# Substitutions in a minibinder against a Sphingomonadaceae acyl-CoA thioesterase

Target acyl-CoA thioesterase: MNGHIFGGWILSQMDIAAGIAAGVRAKGPVATIAIDGMKFLRPILLGDLLSVYADVRRVGNTSLTIDVEVMVQRRGTMEEMVVTQGVFVFVAIGEDGRPRPVPKE

Starting minibinder: MKLKLDLVDEKGRRIFYIVQDANGRIIIALRADGVPEEVIREAAEKALEAMIKAPGKDVVIRFTLKPDGKLETEKEVEN

This is the structural model for those sequences.
């Protein structure tokens, strides 16, 4: 019946990875404002070893677009496979709690 | 700037890790077996804080997850 991991849990891990990527690039706090293009390609099973990858795709004036990909290695195999993909959009947050420009490099 | 963060249990066994690679990509590795998301989020927030406060430096952090669910930090910032 229930060997699958709840989809909210994986979304949370993806958001965490993307948030770090966005925050490092923005040199400060960020907030998630959109999740786009989610693809749940394969189930995630209890005991899987997950690798969550987050890359900055694009930096706008106050926003950051982060590609996120989840791969698993099934217990008992050496095979890795992509199970979930998504695009996360963040806004850089200033000291006043409002959007601020993302610093140039 | 690099990040290496390990979360371990009190026996020193790895629960998850977070790494920033040379290309700036963030990688989180963990087993799909029940570490509460709030623990992972707390560790990630502390890692980000450390990286922002130490621009241009490598950040190496180890957390131990205590039986009460709290993180005990041994934090190291390197040049």
């Amino acid at each position: 019946m229930n060997g699958h991991i709840f989809g909210g849990w994986i979304l949370s891990q993806m958001d965490i990875a993307a948030g770090i990527a966005a925050g490092v690039r923005a040199k400060g706090p960020v907030a998630t404002i959109a999740i786009d293009g989610m693809k749940f390609l394969r189930p995630i099973l209890l005991g899987d070893l997950l690798s969550v990858y987050a890359d900055v795709r694009r930096v706008g004036n106050t926003s950051l677009t982060i590609d996120v990909e989840v791969m698993v290695q099934r217990r008992g195999t050496m095979e890795e496979m992509v199970v979930t993909q998504g695009v996360f959009v963040f806004v850089a947050i200033g000291e006043d709690g409002r959007p601020r420009p993302v610093p140039k490099e | 700037m690099k990040l290496k963060l390990d979360l371990v249990d009190e026996k020193g066994r790895r629960i998850f890790y977070i790494v920033q690679d040379a290309n700036g990509r963030i990688i989180i590795a963990l087993r799909a077996d029940g570490v509460p998301e709030e623990v992972i989020r707390e560790a990630a927030e502390k890692a980000l804080e450390a990286m922002i406060k130490a621009p241009g430096k490598d950040v190496v952090i180890r957390f131990t997850l205590k039986p009460d669910g709290k993180l005990e930090t041994e934090k190291e910032v390197e040049n």

All structures and effects on binding described here were computed with a structure prediction model and are presumably reasonable estimates, but none was measured.

## 1. I26G

The I26G substitution was predicted to destabilize the complex severely. In the parent, the starting design, Ile26 of the binder's third strand lay against target Ile20 and Ala21 and formed a backbone hydrogen bond with target Ala54. The mutant could not be placed reliably on the target. Glycine presumably both removed the hydrophobic packing and loosened the strand.

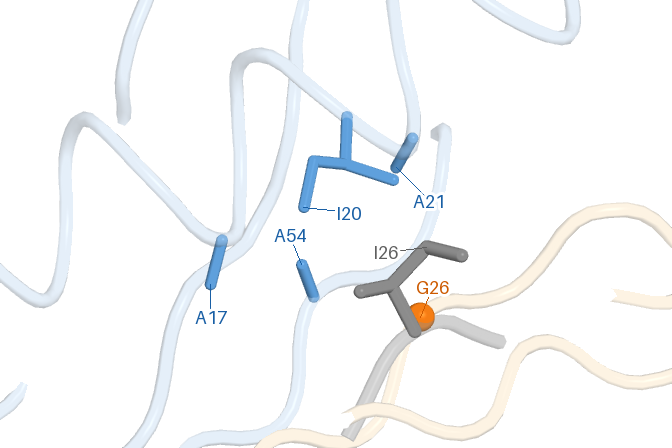
Substitution I26G near target Ile20, Ala21 and Ala54, with the old side chain in gray, the new residue in orange and target residues in blue. Throughout, dashed lines are the polar contacts of just the one model drawn; only those that persist from model to model count as bonds in the text.

## 2. L30I

L30I, farther along the same strand, was predicted to diminish binding. Like leucine, isoleucine contacted target Trp9 and hydrogen-bonded to the backbone of target Leu50, and it added packing against Leu50. These contacts did not explain the decline, although branching at the β-carbon may fit poorly here.

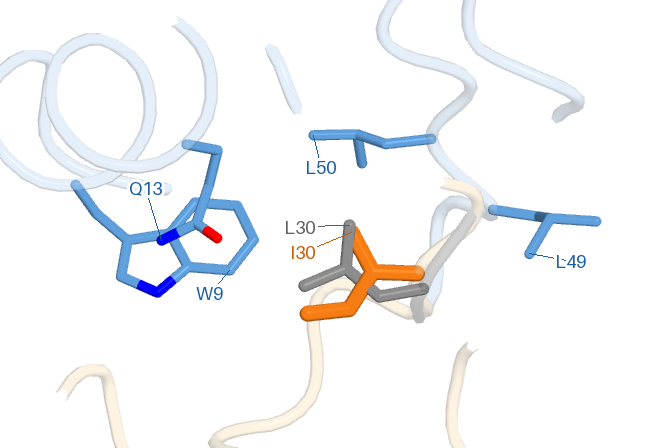
L30I beside target Trp9, Gln13 and Leu50.

## 3. I26K

For I26K, the prediction was strongly deleterious. Lysine preserved the contacts with target Ile20, Ala21 and Ala54, but probably at the cost of placing a charge on a nonpolar patch. Elsewhere, binder Arg31 lost its hydrogen bond to target Gly47 and its packing on Leu49, and binder Ala32 no longer rested on target Asp48.

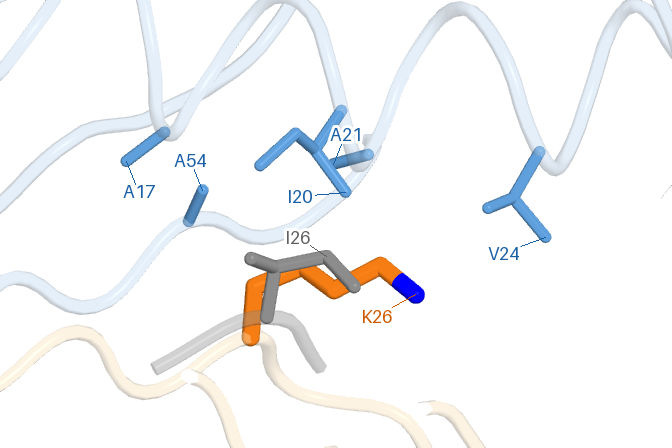
I26K with target Ile20, Ala21, Val24 and Ala54.

## 4. R31L+I52R

Together, R31L+I52R were predicted to destabilize the complex. Leu31, in the third strand, still met target Leu49 but could not replace arginine's hydrogen bond to the backbone of target Gly47. In the binder's helix, Arg52 only grazed target Lys27 and Gly28, where isoleucine had packed. Either change could have been responsible.

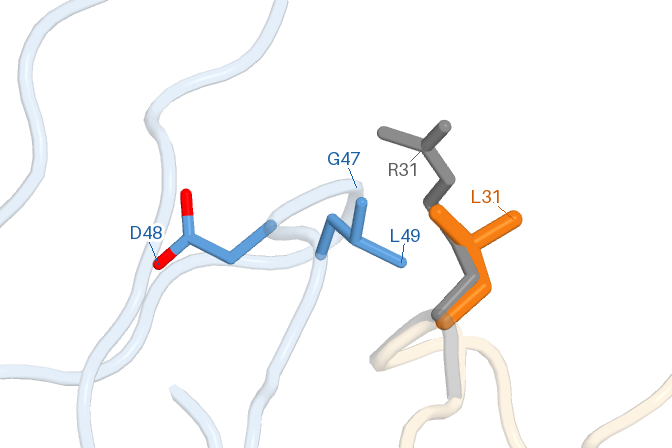
R31L next to target Gly47, Asp48 and Leu49.

## 5. I26T+V35A

The mutant I26T+V35A was predicted to diminish binding sharply. Thr26 retained target Ile20 and the Ala54 backbone bond but lost Ala21, and its hydroxyl was probably ill suited to this hydrophobic surface. Ala35, in the loop after the strand, gave up valine's marginal contact with target Trp9. Binder Arg31 and Ala32 also lost contacts, as in I26K. The two substitutions' effects could not be separated.

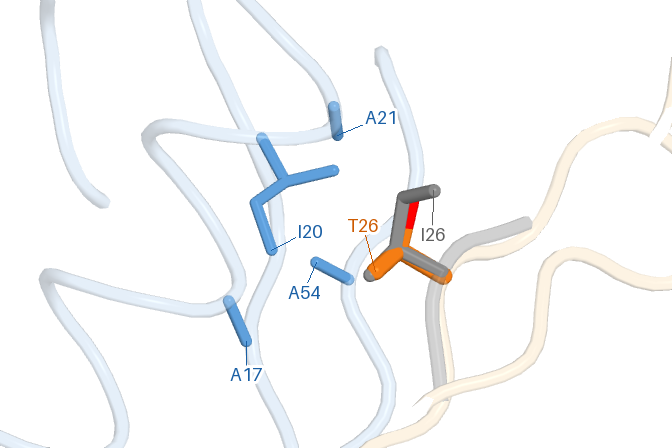
I26T facing target Ala17, Ile20, Ala21 and Ala54.

## 6. I26L

I26L was predicted to be highly deleterious. Leucine kept target Ile20 and the Ala54 bond but exchanged Ala21 for Ala17. Binder Leu30 gained contact with target Gln13, while binder Ile18 and Ala32 lost their packing on target Ile20 and Asp48, respectively. Because leucine and isoleucine are equally large and similarly hydrophobic, shape appeared to matter at this position.

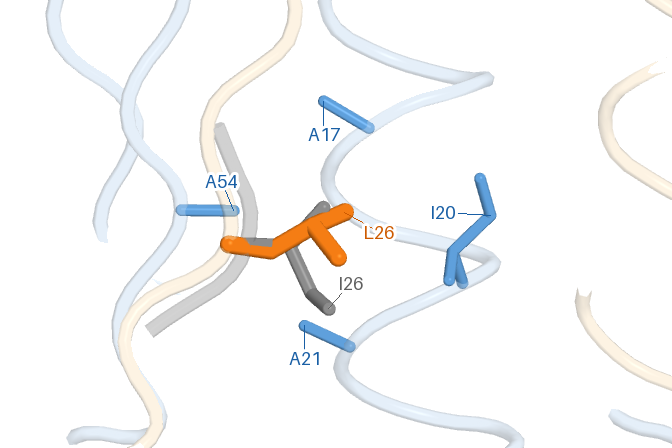
I26L among target Ala17, Ile20 and Ala21.

## 7. A32G+R41S

Combining A32G+R41S was predicted to diminish binding. Binder Ala32, in the loop, had nestled against target Ile5, Trp9 and Asp48 and bonded to the backbones of Gly47 and Asp48; glycine kept only the Asp48 bond. In the helix, Ser41 lacked arginine's salt bridge to target Asp15 and hydrogen bond to Ser12, and scarcely reached Ile16. Both truncations plausibly contributed.

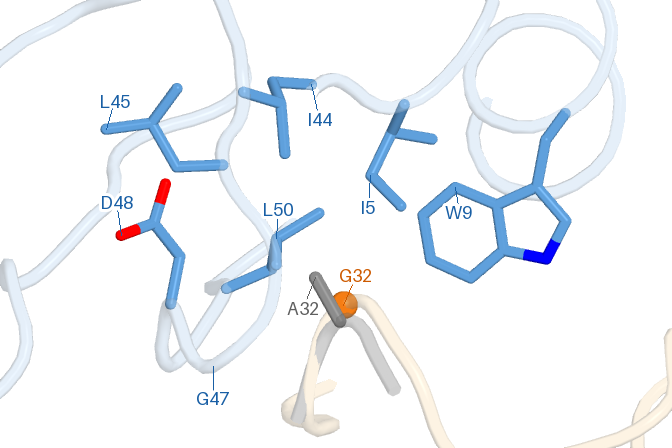
A32G with target Ile5, Trp9, Gly47 and Asp48.

## 8. I40T

The helix substitution I40T was predicted to stabilize the complex. Isoleucine had touched only target Ile16, whereas threonine also packed against target Gln13 and hydrogen-bonded to it. A small side chain bearing both a methyl and a hydroxyl apparently suited this partly polar spot.

Binder Leu30 and Ala32 gained packing on target Gln13 and Leu50, respectively, and binder Val35 gained a hydrogen bond from its backbone to target Trp9. Binder Arg41 lost its bond to target Ser12. This mutant became the parent.

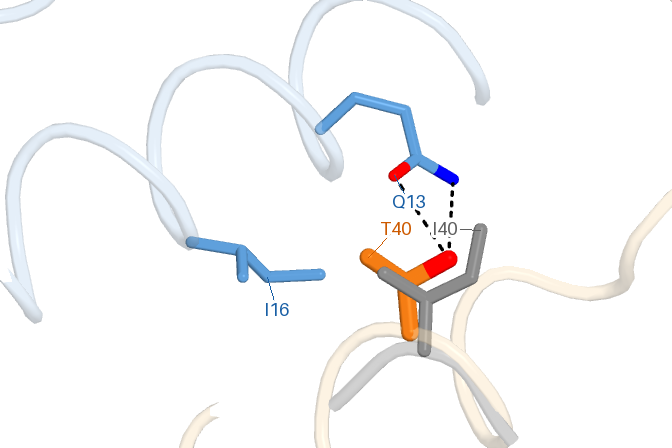
I40T alongside target Gln13 and Ile16.

## 9. I26W

Introducing I26W into the new parent was predicted to destabilize the complex greatly. Tryptophan maintained the contacts with target Ile20, Ala21 and Ala54 and extended to Val24, while binder Ala32 lost target Leu50. The indole was probably too bulky to let the strand settle against the target helix.

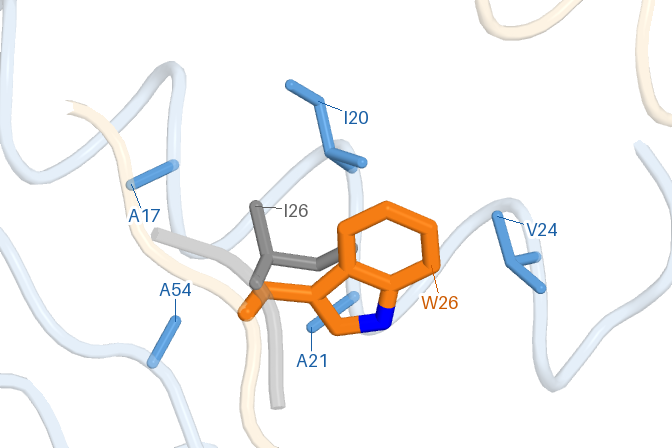
I26W against target Ile20, Ala21 and Val24.

## 10. D33K+V35R

The loop substitutions D33K+V35R were predicted to be deleterious. Local contacts changed little: Lys33, like aspartate, only brushed target Leu46, and Arg35 kept the backbone bond to target Trp9. However, binder Thr40 disengaged from target Gln13 and binder Ala32 from target Leu50, suggesting an indirect effect of one or both substitutions.

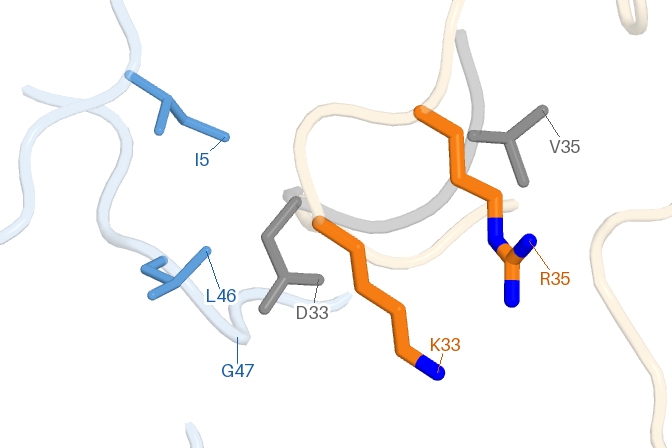
D33K+V35R near target Ile5, Leu46 and Gly47.

## 11. L30R

With L30R, binding was predicted to diminish drastically. Arginine retained leucine's contacts with target Trp9, Gln13 and Leu50 and added a hydrogen bond to Gln13. Despite some gains elsewhere, the binder's loop loosened, as Ala32 lost packing on target Asp48 and Leu50 and Val35 lost its bond to target Trp9. Accommodating a long, charged side chain likely cost more than the new bonds returned.

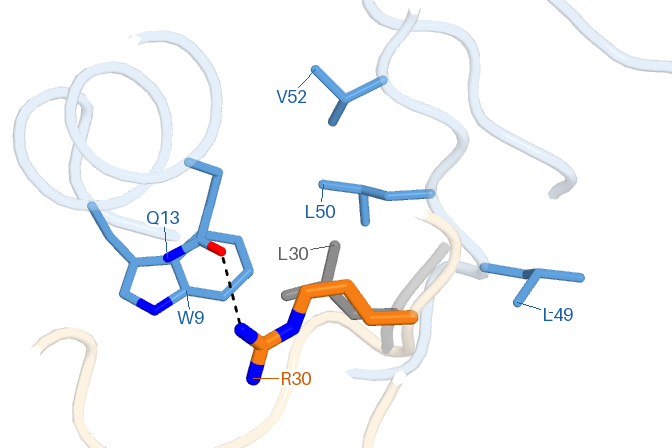
L30R with target Trp9, Gln13, Leu50 and Val52.

## 12. A32V

A32V was predicted to destabilize the complex. Valine kept alanine's backbone bonds and its packing on target Ile5, Asp48 and Leu50, and also reached Trp9, Ile44 and Leu46. The broader contact may have reflected crowding in a space better matched to a methyl group.

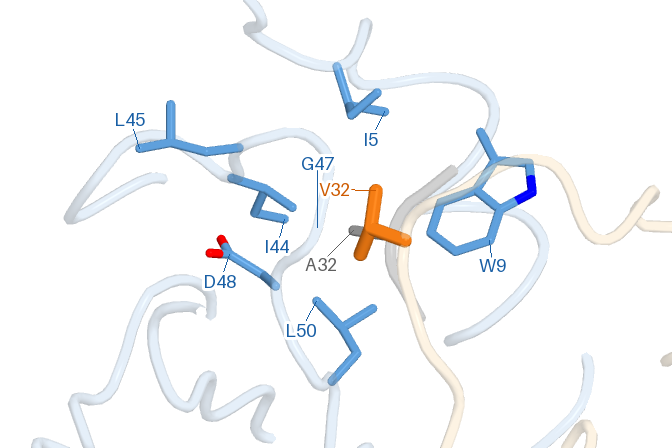
A32V surrounded by target Ile5, Trp9, Ile44, Asp48 and Leu50.

## 13. E37L

In the binder's helix, E37L was predicted to diminish binding. Glutamate had rested on target Ser12, and leucine spread onto Trp9 and Gln13 as well, but the salt bridge between binder Arg41 and target Asp15 disappeared. Glu37, one turn from Arg41, may have helped to orient that arginine.

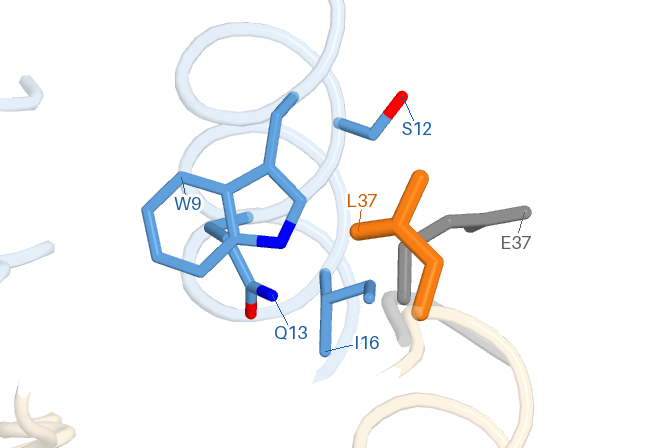
E37L beside target Trp9, Ser12 and Gln13.

## 14. A29S+V35Y

A deleterious effect was predicted for A29S+V35Y. Strand residue 29 met the target only faintly as either alanine or serine, and Tyr35 preserved the backbone bond to target Trp9 without adding packing. Contact with target Leu50 passed from binder Ala32 to Leu30. These small shifts offered no clear explanation.

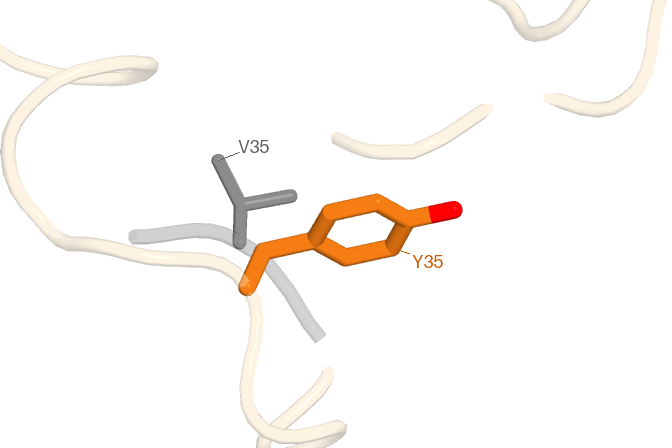
V35Y, with no target residue near enough to be drawn.

## 15. L30T+I52V

The pair L30T+I52V was predicted to destabilize the complex. Thr30 held on to target Trp9 and the Leu50 backbone but lost Gln13, while Val52 kept target Lys27 but lost Gly28. Binder Ala32 also forfeited its bond to target Gly47 and its packing on Leu50. Both shorter side chains covered less surface, and neither could be singled out.

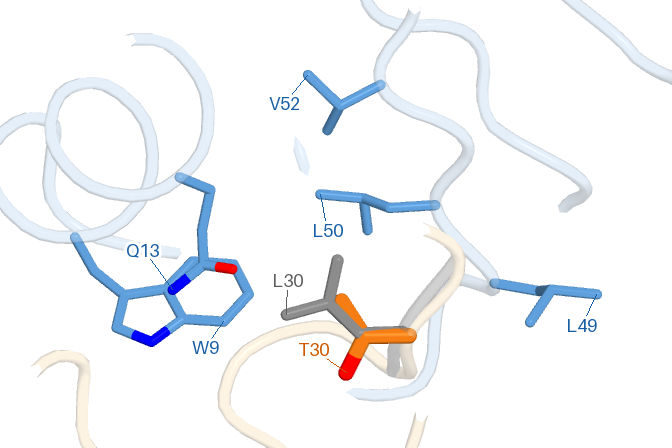
L30T near target Trp9, Gln13 and Leu50.

## 16. V35S

On its own, V35S was predicted to diminish binding. The backbone bond to target Trp9 survived, but binder Thr40 lost its hydrogen bond and packing with target Gln13. Every mutant altered at position 35 had fared worse than its parent, although only this one isolated the position. Valine may have supported the junction between the binder's loop and helix.

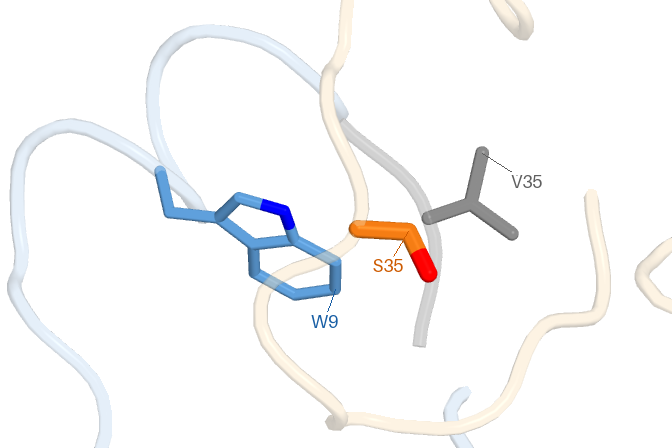
V35S next to target Trp9.

## 17. I26V

I26V was predicted to boost binding. Valine retained target Ile20, Ala21 and the Ala54 backbone bond, and added Ala17. Binder Arg25 formed a salt bridge with target Asp55, and binder Leu30 gained packing on target Leu50. Unlike the earlier replacements, valine was both nonpolar and β-branched, as isoleucine was, and its smaller size may have seated the strand more snugly. The mutant was carried forward as the parent.

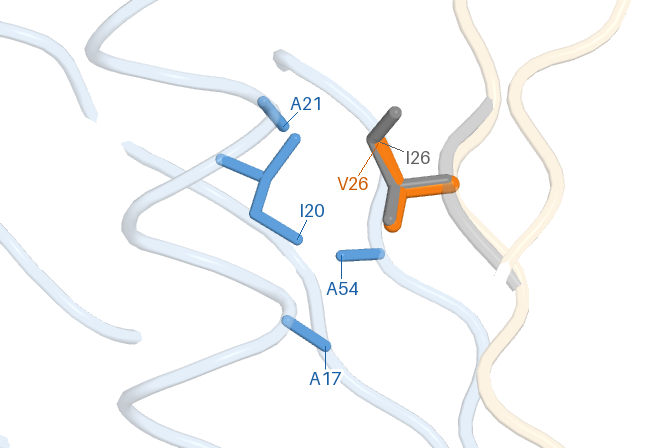
I26V with target Ala17, Ile20, Ala21 and Ala54.

## 18. I15L+L48V

The combination I15L+L48V was predicted to be beneficial. Residue 15, in the binder's second strand, made no lasting target contact before or after. In the helix, Val48 kept leucine's packing on target Gly23 and Val24 and added Ile20, although binder Leu30 lost its packing on target Leu50. Closer helix packing was a plausible cause, but an internal effect of Leu15 could not be excluded. Both substitutions were retained.

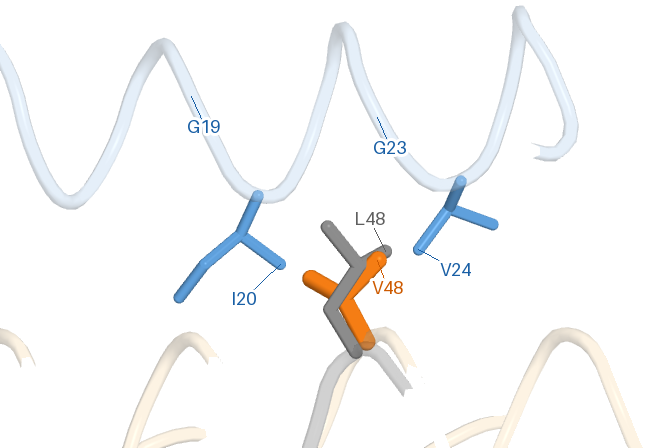
L48V facing target Ile20, Gly23 and Val24.

## The best design and the target's preferences

The best design carried I15L+I26V+I40T+L48V. It was predicted to stabilize the complex greatly relative to the starting design, and its interface was modelled with confidence.

Final minibinder: MKLKLDLVDEKGRRLFYIVQDANGRVIIALRADGVPEEVTREAAEKAVEAMIKAPGKDVVIRFTLKPDGKLETEKEVEN

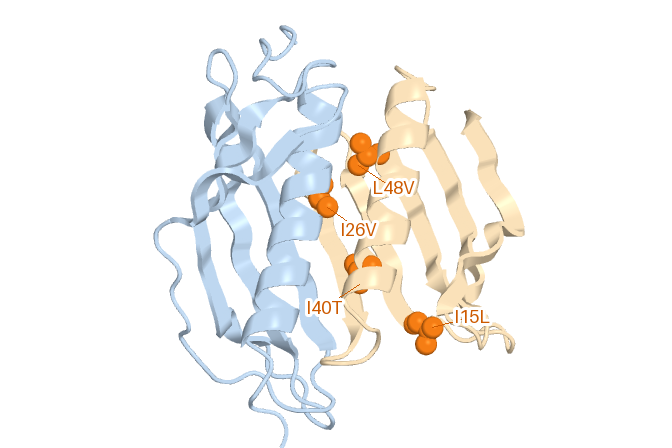
The final complex, with the target in pale blue, the binder in pale orange and side chains that differ from the start as orange spheres.

The predictions favored a binder strand paired along the target's strand, with the backbones of binder residues 26, 28, 30 and 32 bonded to target Ala54, Val52, Leu50 and Asp48, respectively. Position 26 was especially sensitive and called for a compact, nonpolar, β-branched side chain, preferably valine, against target Ala17, Ile20 and Ala21. Leucine was preferred at position 30, alanine at 32 and valine at 35. Binder Ile28, never varied, covered target Ile16 and Ala17.

Along the binder's helix, the favored arrangement set Glu37, Thr40 and Arg41 against polar target Ser12, Gln13 and Asp15, and nonpolar Ala44, Val48, Met51 and Ile52 along the stretch from target Ile20 to Gly28. Binder Arg25 and Arg31 supplied polar links to target Asp55 and Gly47.

The predictions argued against glycine, leucine, charge or bulk at binder position 26, charge or β-branching at 30, a larger residue at 32 and leucine at 37. Additional contacts alone did not ensure better predicted binding; the beneficial mutants all placed a smaller, well-matched side chain at the interface.